User: What is the target, and where does the binder sit on it?

Target sequence: MAEQSSSAGEYRFFLDLFIVHPTLLPDEITKILGMEPDVTHCVGAPRTTPKGTPLSGTYANTRWRRSTEHVVEDPGFASELSRLIDALGPHKAFFSEIKANGGTASIIIQFMDGFLADELSSVMLARLVELDLSLGIECYAGLPQSRTAPPR

Starting binder sequence: MEEEKSGYIVMNKEGNIVKVKAYEYVGGKKTLIYEAYKKAKMPERQELIGETMIDFLVSMGFPEKHVHLVNNPKSEEEIDKIIEEIEKKQ

Predicted structure:
């Protein structure tokens, strides 16, 4: 029986920190976290598409999202997730305040390849709960025509 | 008066699948120009699909004011009715 090579490729996933807040401005969130976002919406601002096309209305909440790409040779995500949770530890009071004001804070794992496997230990899950962080999972691997953007 | 083209993005959301169609509408004629299935469960991801489609049509030369998003119409007849109402207001 032929053995599958562990050097067949690299495995990609993204870890997102995603915050929704009814009143804080994106720059305030950035200053508190000390982390730059990739995408923001400012509460009360006119709505636009990503490329700036006007939409009707204004944003009801601030949205703040930071996405970090990880490319790994061993098919796992737990060490990088744990590292992110550790980095967020100092901000426990901020996440609790977000929840108290009717906002949300989440970590989202985006799997881009179908060969990632790992464990969410009970200790890791307890840390997420202590920080008032939700965990979202998005899997894009293994779909026929696995694309998230429209063709041209 | 010049005939300006309008773009209609039709999104049908069924669980974590979003069926997307785009129609060109010019001179009273509706023509299908794009169709795809997208996988998105999170509401903000589903919302982004529609916004990205708006940007896509604008990049193809549709005027911003003439690109419209139609959510979960029940039939082709409902799509046609919605288009007629919007075209009368433009």
């Amino acid at each position: 029986m032929a053995e599958q090579s562990s050097s067949a490729g690299e495995y990609r996933f993204f870890l997102d920190l995603f915050i929704v807040h009814p009143t804080l401005l994106p720059d305030e969130i950035t200053k508190i976290l000390g982390m730059e976002p990739d995408v923001t919406h400012c509460v009360g601002a006119p709505r636009t598409t990503p490329k700036g096309t006007p939409l009707s209305g204004t944003y009801a909440n601030t949205r703040w999202r930071r996405s970090t790409e990880h490319v790994v040779e061993d098919p796992g995500f737990a060490s990088e997730l744990s590292r992110l949770i550790d980095a967020l530890g100092p901000h426990k009071a901020f996440f609790s305040e977000i929840k108290a004001n009717g906002g949300t804070a989440s970590i989202i794992i985006q799997f881009m390849d179908g060969f990632l496997a790992d464990e969410l230990s009970s200790v890791m899950l307890a840390r997420l709960v202590e920080l008032d962080l939700s965990l979202g999972i998005e899997c894009y691997a293994g779909l026929p025509q696995s694309r998230t953007a429209p063709p041209r | 008066m010049e005939e300006e083209k309008s773009g209609y993005i039709v999104m049908n959301k069924e669980g974590n699948i979003v069926k997307v169609k785009a129609y060109e509408y010019v001179g009273g004629k509706k023509t299908l120009i794009y169709e795809a299935y997208k996988k998105a469960k999170m509401p903000e991801r589903q919302e982004l699909i529609g916004e990205t489609m708006i940007d896509f049509l604008v990049s193809m030369g549709f005027p911003e004011k003439h690109v419209h998003l139609v959510n979960n119409p029940k039939s082709e007849e409902e799509i046609d009715k919605i288009i007629e109402e919007i075209e009368k207001k433009q």

Expert: The target is a DUF4279 domain-containing protein. The site spans strands bearing target Phe18, Arg63, Arg65 and Glu138, a loop around Thr49, and the C-terminal tail. The 90-residue minibinder meets it mainly through its first helix. All structures and changes in binding here are computed, not measured.

User: Taking the start as the incumbent, the best design so far, what does E44I do?

Expert: Computed binding goes down sharply. Binder Glu44, in the first helix, lies against target Phe18 and forms a salt bridge with Arg65. With isoleucine, the binder cannot be placed reliably. Hydrophobic bulk apparently cannot replace a carboxylate beside this arginine.

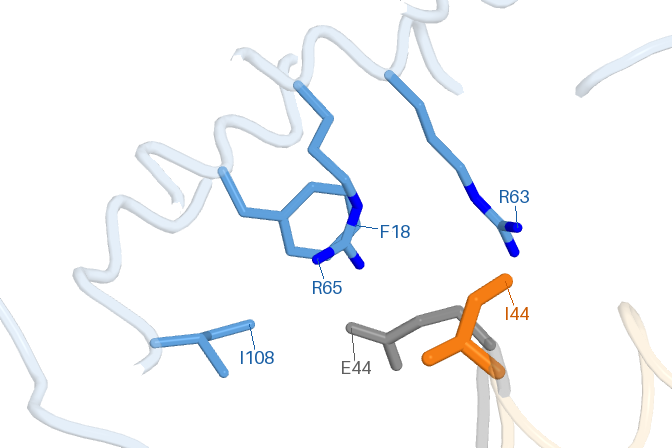
E44I is laid onto the incumbent's pose near target Phe18, Arg63 and Arg65, with the old side chain gray, the new one orange and target residues blue. In every panel, a dashed line is a polar contact in that particular model; some don't hold up in repeat predictions, and the text doesn't count them.

User: What about K39P, in the third strand?

Expert: This candidate is predicted to bind more tightly and becomes the incumbent. Lysine touched target Leu143, whereas proline rests against Glu138 and Tyr140. The pose shifts: binder Met42 reaches target Phe18, binder Glu44 reaches target Val20, and binder Arg45 trades a salt bridge with target Asp16 for a hydrogen bond to Tyr140. The compact ring may let the binder seat better.

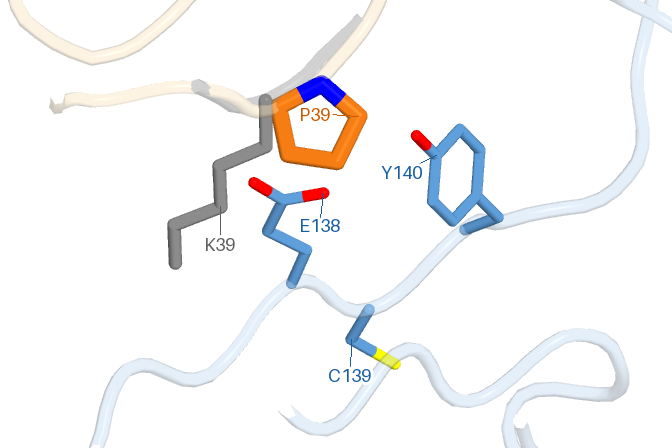
K39P is shown near target Glu138 and Tyr140, with the old binder laid onto the new pose.

User: How does T52Y fare?

Expert: Computed binding goes up, and the mutation joins K39P in the incumbent. On the first helix, threonine only grazed target Pro50, Pro151 and Arg152. Tyrosine lies against them and hydrogen-bonds to target Arg65. Aromatic rings pair well with prolines, so it probably fills an underused space.

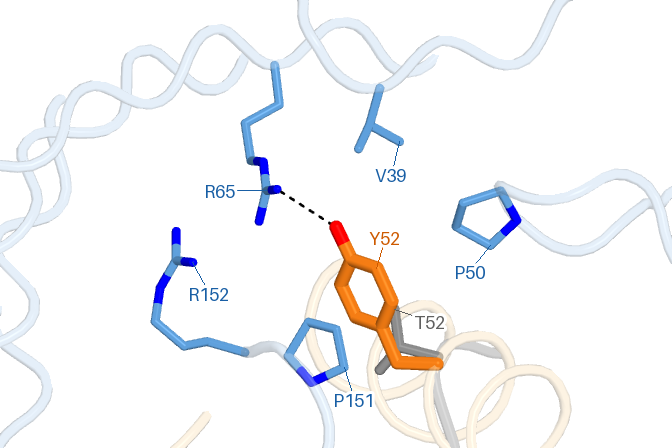
T52Y is shown among target Pro50, Arg65, Pro151 and Arg152.

User: And D55N, a turn further along?

Expert: It is predicted to bind far more weakly. Binder Asp55 hydrogen-bonds to target Thr49 and the backbone of target Lys51, while the candidate has no dependable pose. Asparagine is nearly the same size, which suggests that this loop needs the carboxylate's charge or its paired acceptor oxygens.

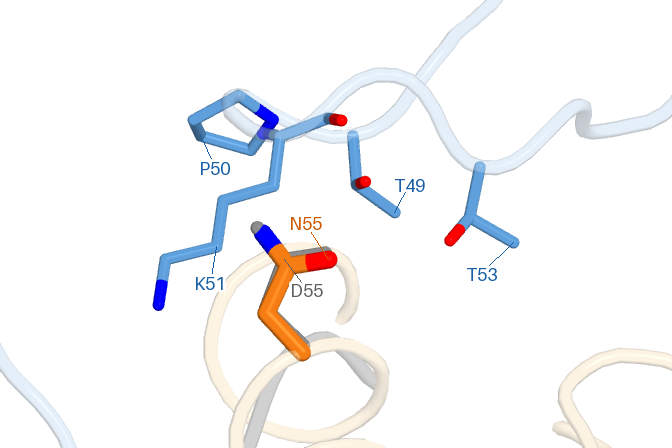
D55N is laid onto the incumbent's pose beside target Thr49 and Lys51.

User: What happens with M53Y?

Expert: Computed binding holds about level, so the incumbent stays. On the helix, methionine touched target Pro150, and tyrosine touches Pro151 instead. Binder Ile54 gains target Leu55, while binder Tyr52 loses target Arg152. This looks like an even exchange.

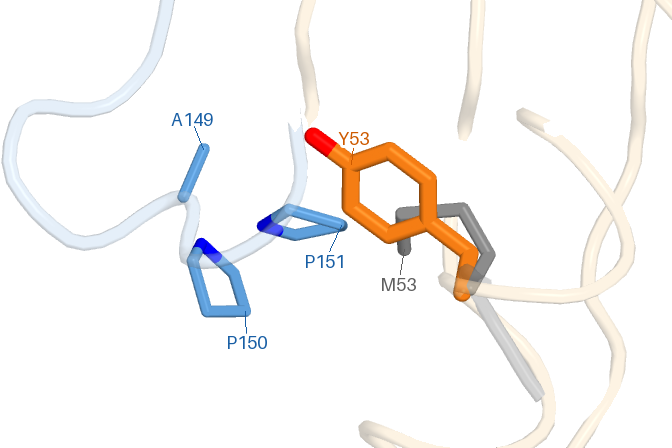
M53Y is shown with target Ala149, Pro150 and Pro151.

User: What does D55L do?

Expert: Computed binding goes down steeply, and no convincing complex emerges. Leucine's side chain cannot make aspartate's hydrogen bonds to target Thr49 and Lys51. Together with D55N, this suggests that similar bulk is not enough, whether polar or hydrophobic.

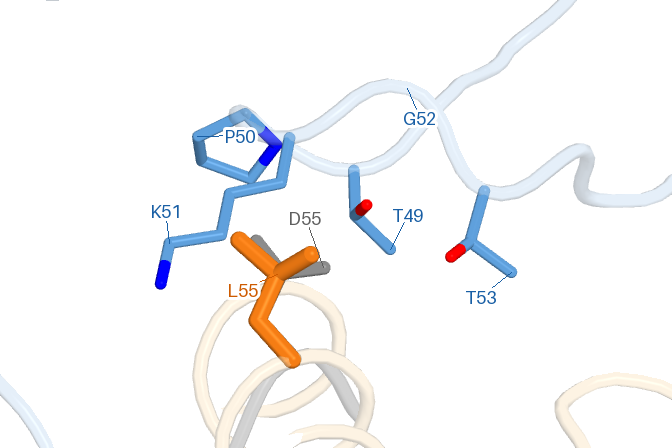
D55L is laid onto the incumbent's pose along target Thr49 to Thr53.

User: How about E47V?

Expert: The candidate is predicted to bind much more weakly. Binder Glu47, on the helix, forms salt bridges with target Arg47 and Arg63, which valine hardly reaches. Losing that charge pairing is the likely cause, and new contacts elsewhere, such as binder Leu48 with target Phe18, do not make up for it.

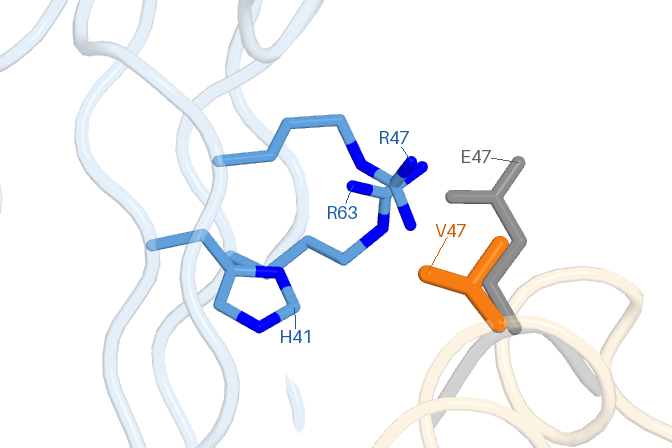
E47V is shown facing target His41, Arg47 and Arg63.

User: What is the result for E51K?

Expert: Computed binding goes down a long way. From mid-helix, binder Glu51 hydrogen-bonds to target His41 and Tyr59, pairs with Arg47, and lies against Thr49 and Leu55. With lysine, the binder's placement is uncertain. A positive charge would presumably repel target Arg47 and disrupt that network.

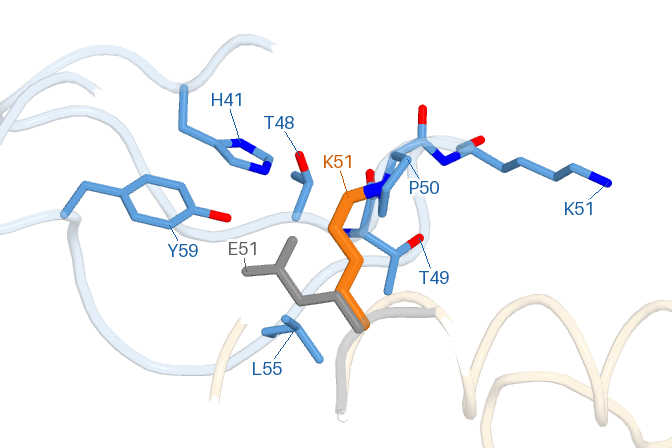
E51K is laid onto the incumbent's pose near target His41, Thr49 and Tyr59.

User: And E51S?

Expert: It too is predicted to bind far more weakly. Serine keeps contact with target Thr49 but loses glutamate's hydrogen bonds and salt bridge, and binder Tyr52 loses its bond to target Arg65. Avoiding a positive charge is therefore not enough: the position seems to need glutamate's reach and acidity.

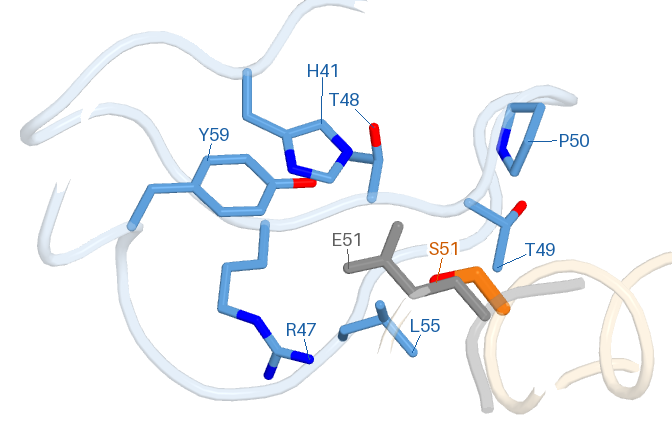
E51S is shown with target His41, Arg47, Thr49 and Tyr59.

User: Where does I54Y land?

Expert: Computed binding goes down markedly. Isoleucine, on the helix, touches target Thr49 and Thr53. Tyrosine keeps those and adds Leu55, while binder Glu51 gains a salt bridge to target Arg63. The contacts do not explain the drop.

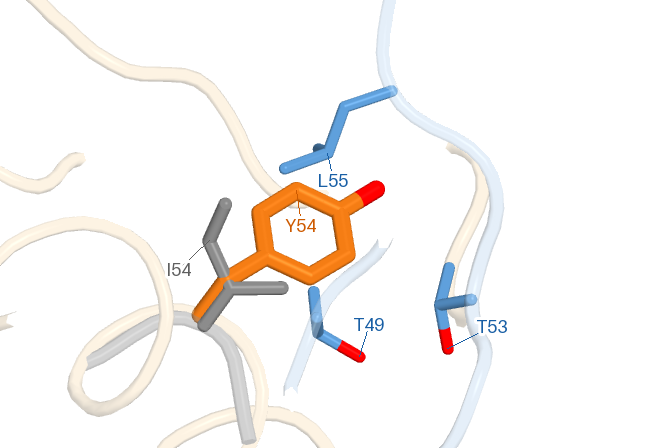
I54Y is shown beside target Thr49, Thr53 and Leu55.

User: What about A40N, in the loop before the helix?

Expert: This candidate is predicted to bind much more weakly. Alanine only brushes target Glu138, and asparagine makes no lasting contact. However, the pose shifts, parting binder Tyr34 from target Pro150 and binder Glu44 from target Phe18, and breaking binder Arg45's bond to target Tyr140. A small residue here may help position its neighbors.

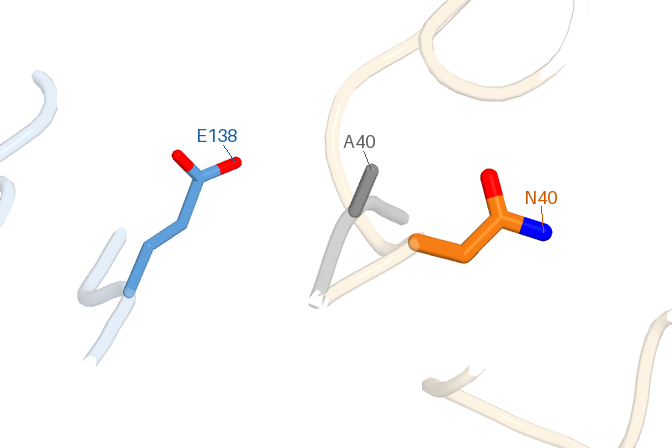
A40N is shown near target Glu138.

User: How does F56L compare?

Expert: Computed binding is essentially unchanged, and the incumbent stands. Phenylalanine, late in the helix, rests on target Thr148, Ala149 and Pro150. Leucine has no stable partner, and binder Tyr52 loses target Pro151 and Arg152. These contacts with the tail appear to contribute little.

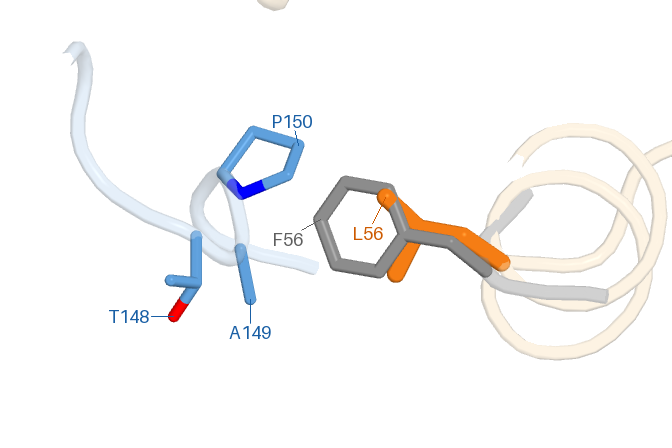
F56L is shown with target Thr148, Ala149 and Pro150.

User: What does Y34R+E51Q do?

Expert: Computed binding goes down heavily, leaving no trustworthy pose. Binder Tyr34, in the third strand, lay against target Ser146 and Pro150, and binder Glu51 paired with target Arg47. Losing that charge fits the other results at position 51, but the mutations' effects cannot be separated.

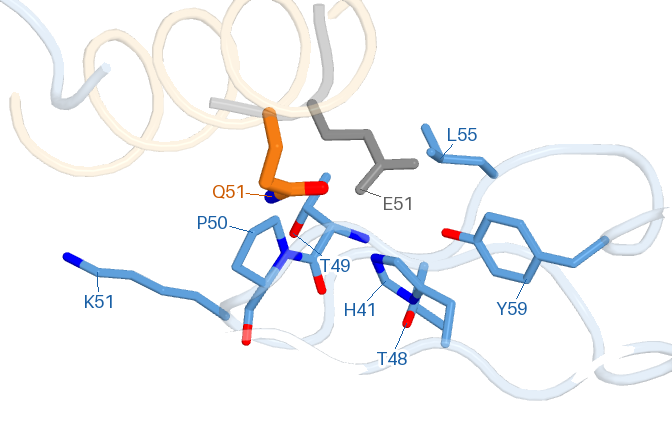
E51Q is laid onto the incumbent's pose near target His41, Thr49 and Tyr59.

User: And M42S?

Expert: It is predicted to bind more weakly. Binder Met42 reaches from its loop to target Phe18, while serine finds no steady partner. Binder Tyr37 picks up target Leu143, but uncovering the hydrophobic phenylalanine probably costs more.

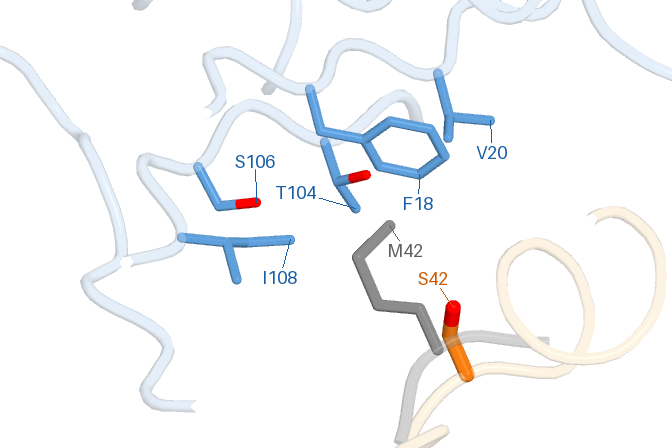
M42S is shown near target Phe18, Val20 and Ile108.

User: What comes of R45I+M53L?

Expert: Computed binding goes down severely, and the binder has no clear placement. Binder Arg45, early in the helix, formed a salt bridge with target Glu138 and hydrogen bonds to Tyr140 and the Arg152 backbone. Binder Met53 touched target Pro150. Since position 53 tolerates tyrosine, losing arginine is the likelier cause, though neither mutation is tested alone.

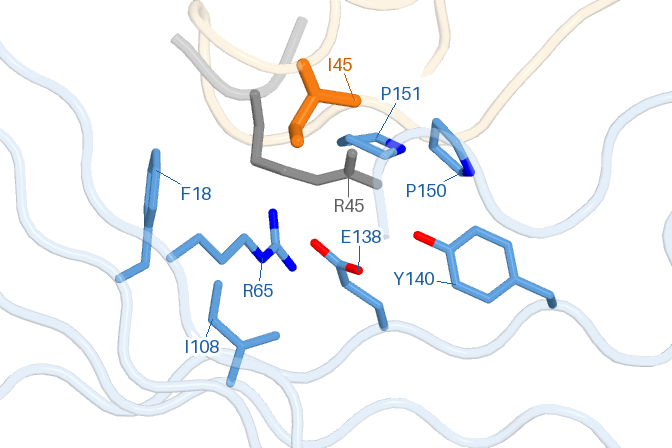
R45I is shown among target Arg65, Glu138 and Tyr140.

User: How about I54V+N71E?

Expert: The pair is predicted to bind more tightly, and both mutations enter the incumbent. Valine keeps isoleucine's contacts with target Thr49 and Thr53 and adds Leu55. In the fourth strand, binder Asn71 had no regular partner, whereas Glu71 forms a salt bridge with target Arg47. That bridge is a plausible contributor, but neither mutation can take sole credit.

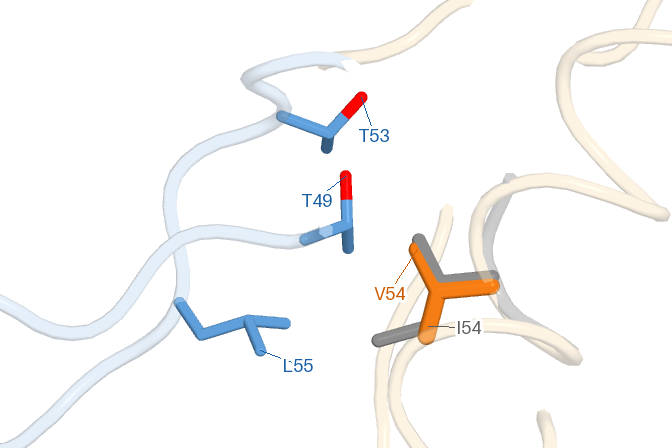
I54V is shown beside target Thr49, Thr53 and Leu55.

User: What happens with E47R?

Expert: Computed binding goes down greatly. Binder Glu47 pairs with target Arg63, which the new arginine scarcely touches. Binder Glu44 gains a bridge to target Arg63 but loses its hydrogen bond to Asn61. Since neutral valine also fares badly, the missing acid may matter more than added repulsion.

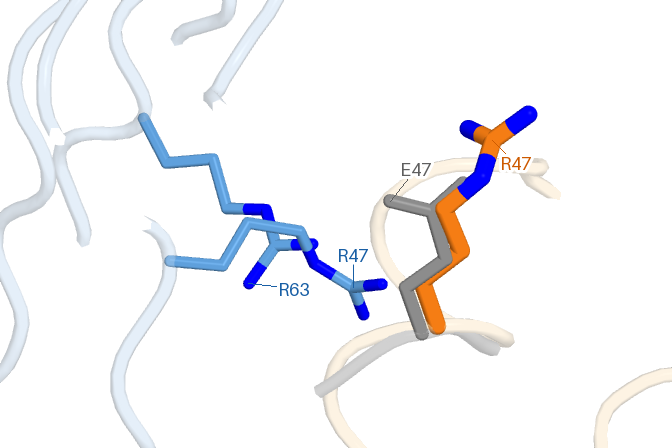
E47R is shown facing target Arg47 and Arg63.

User: And P39L?

Expert: Computed binding stays about the same, so proline remains. It touches target Tyr140 and Leu143, while leucine meets Glu138, Cys139 and Tyr140 and adds a backbone hydrogen bond to Tyr140. Binder Arg45 swaps its own bond to target Tyr140 for a salt bridge with Asp16, so gains and losses may cancel.

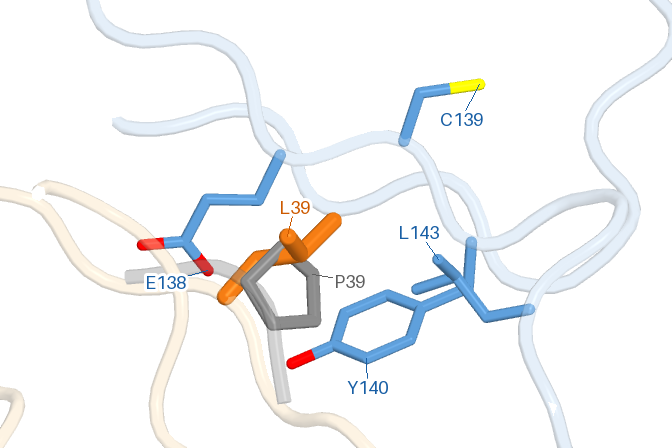
P39L is shown with target Glu138, Cys139, Tyr140 and Leu143.

User: Which design is best overall?

Expert: The one carrying K39P+T52Y+I54V+N71E, which is predicted to bind far more tightly than the start.

Its sequence is: MEEEKSGYIVMNKEGNIVKVKAYEYVGGKKTLIYEAYKPAKMPERQELIGEYMVDFLVSMGFPEKHVHLVENPKSEEEIDKIIEEIEKKQ

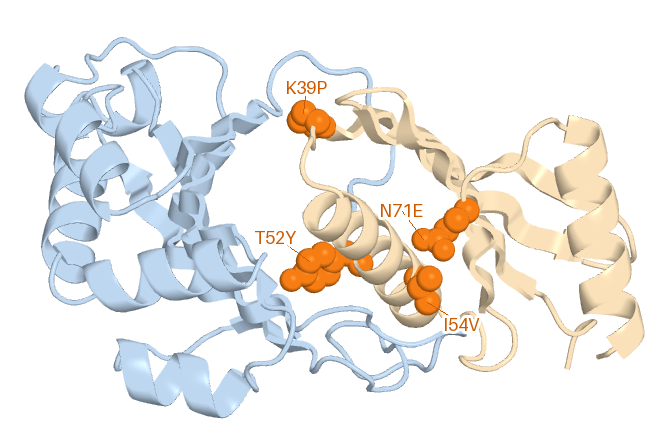
The whole final complex shows the target pale blue and the binder pale orange, with side chains that differ from the start as orange spheres.

User: What does this target want from a binder?

Expert: The predictions favor an acidic helix face: binder Glu44 near target Phe18 and Asn61, binder Glu47 against target Arg63, binder Glu51 among target His41, Arg47 and Tyr59, and binder Asp55 on the target's Thr49 loop. Binder Arg45 probably supplies a useful opposite charge at target Glu138.

Around these, they favor a binder with tyrosine at 52, methionine at 42, proline or leucine at 39, and valine at 54 together with glutamate at 71. Positions 53 and 56, facing the target's tail, appear more tolerant. They disfavor neutralizing or reversing those helix acids, shrinking 42 to serine, or placing asparagine at 40 or bulky tyrosine at 54.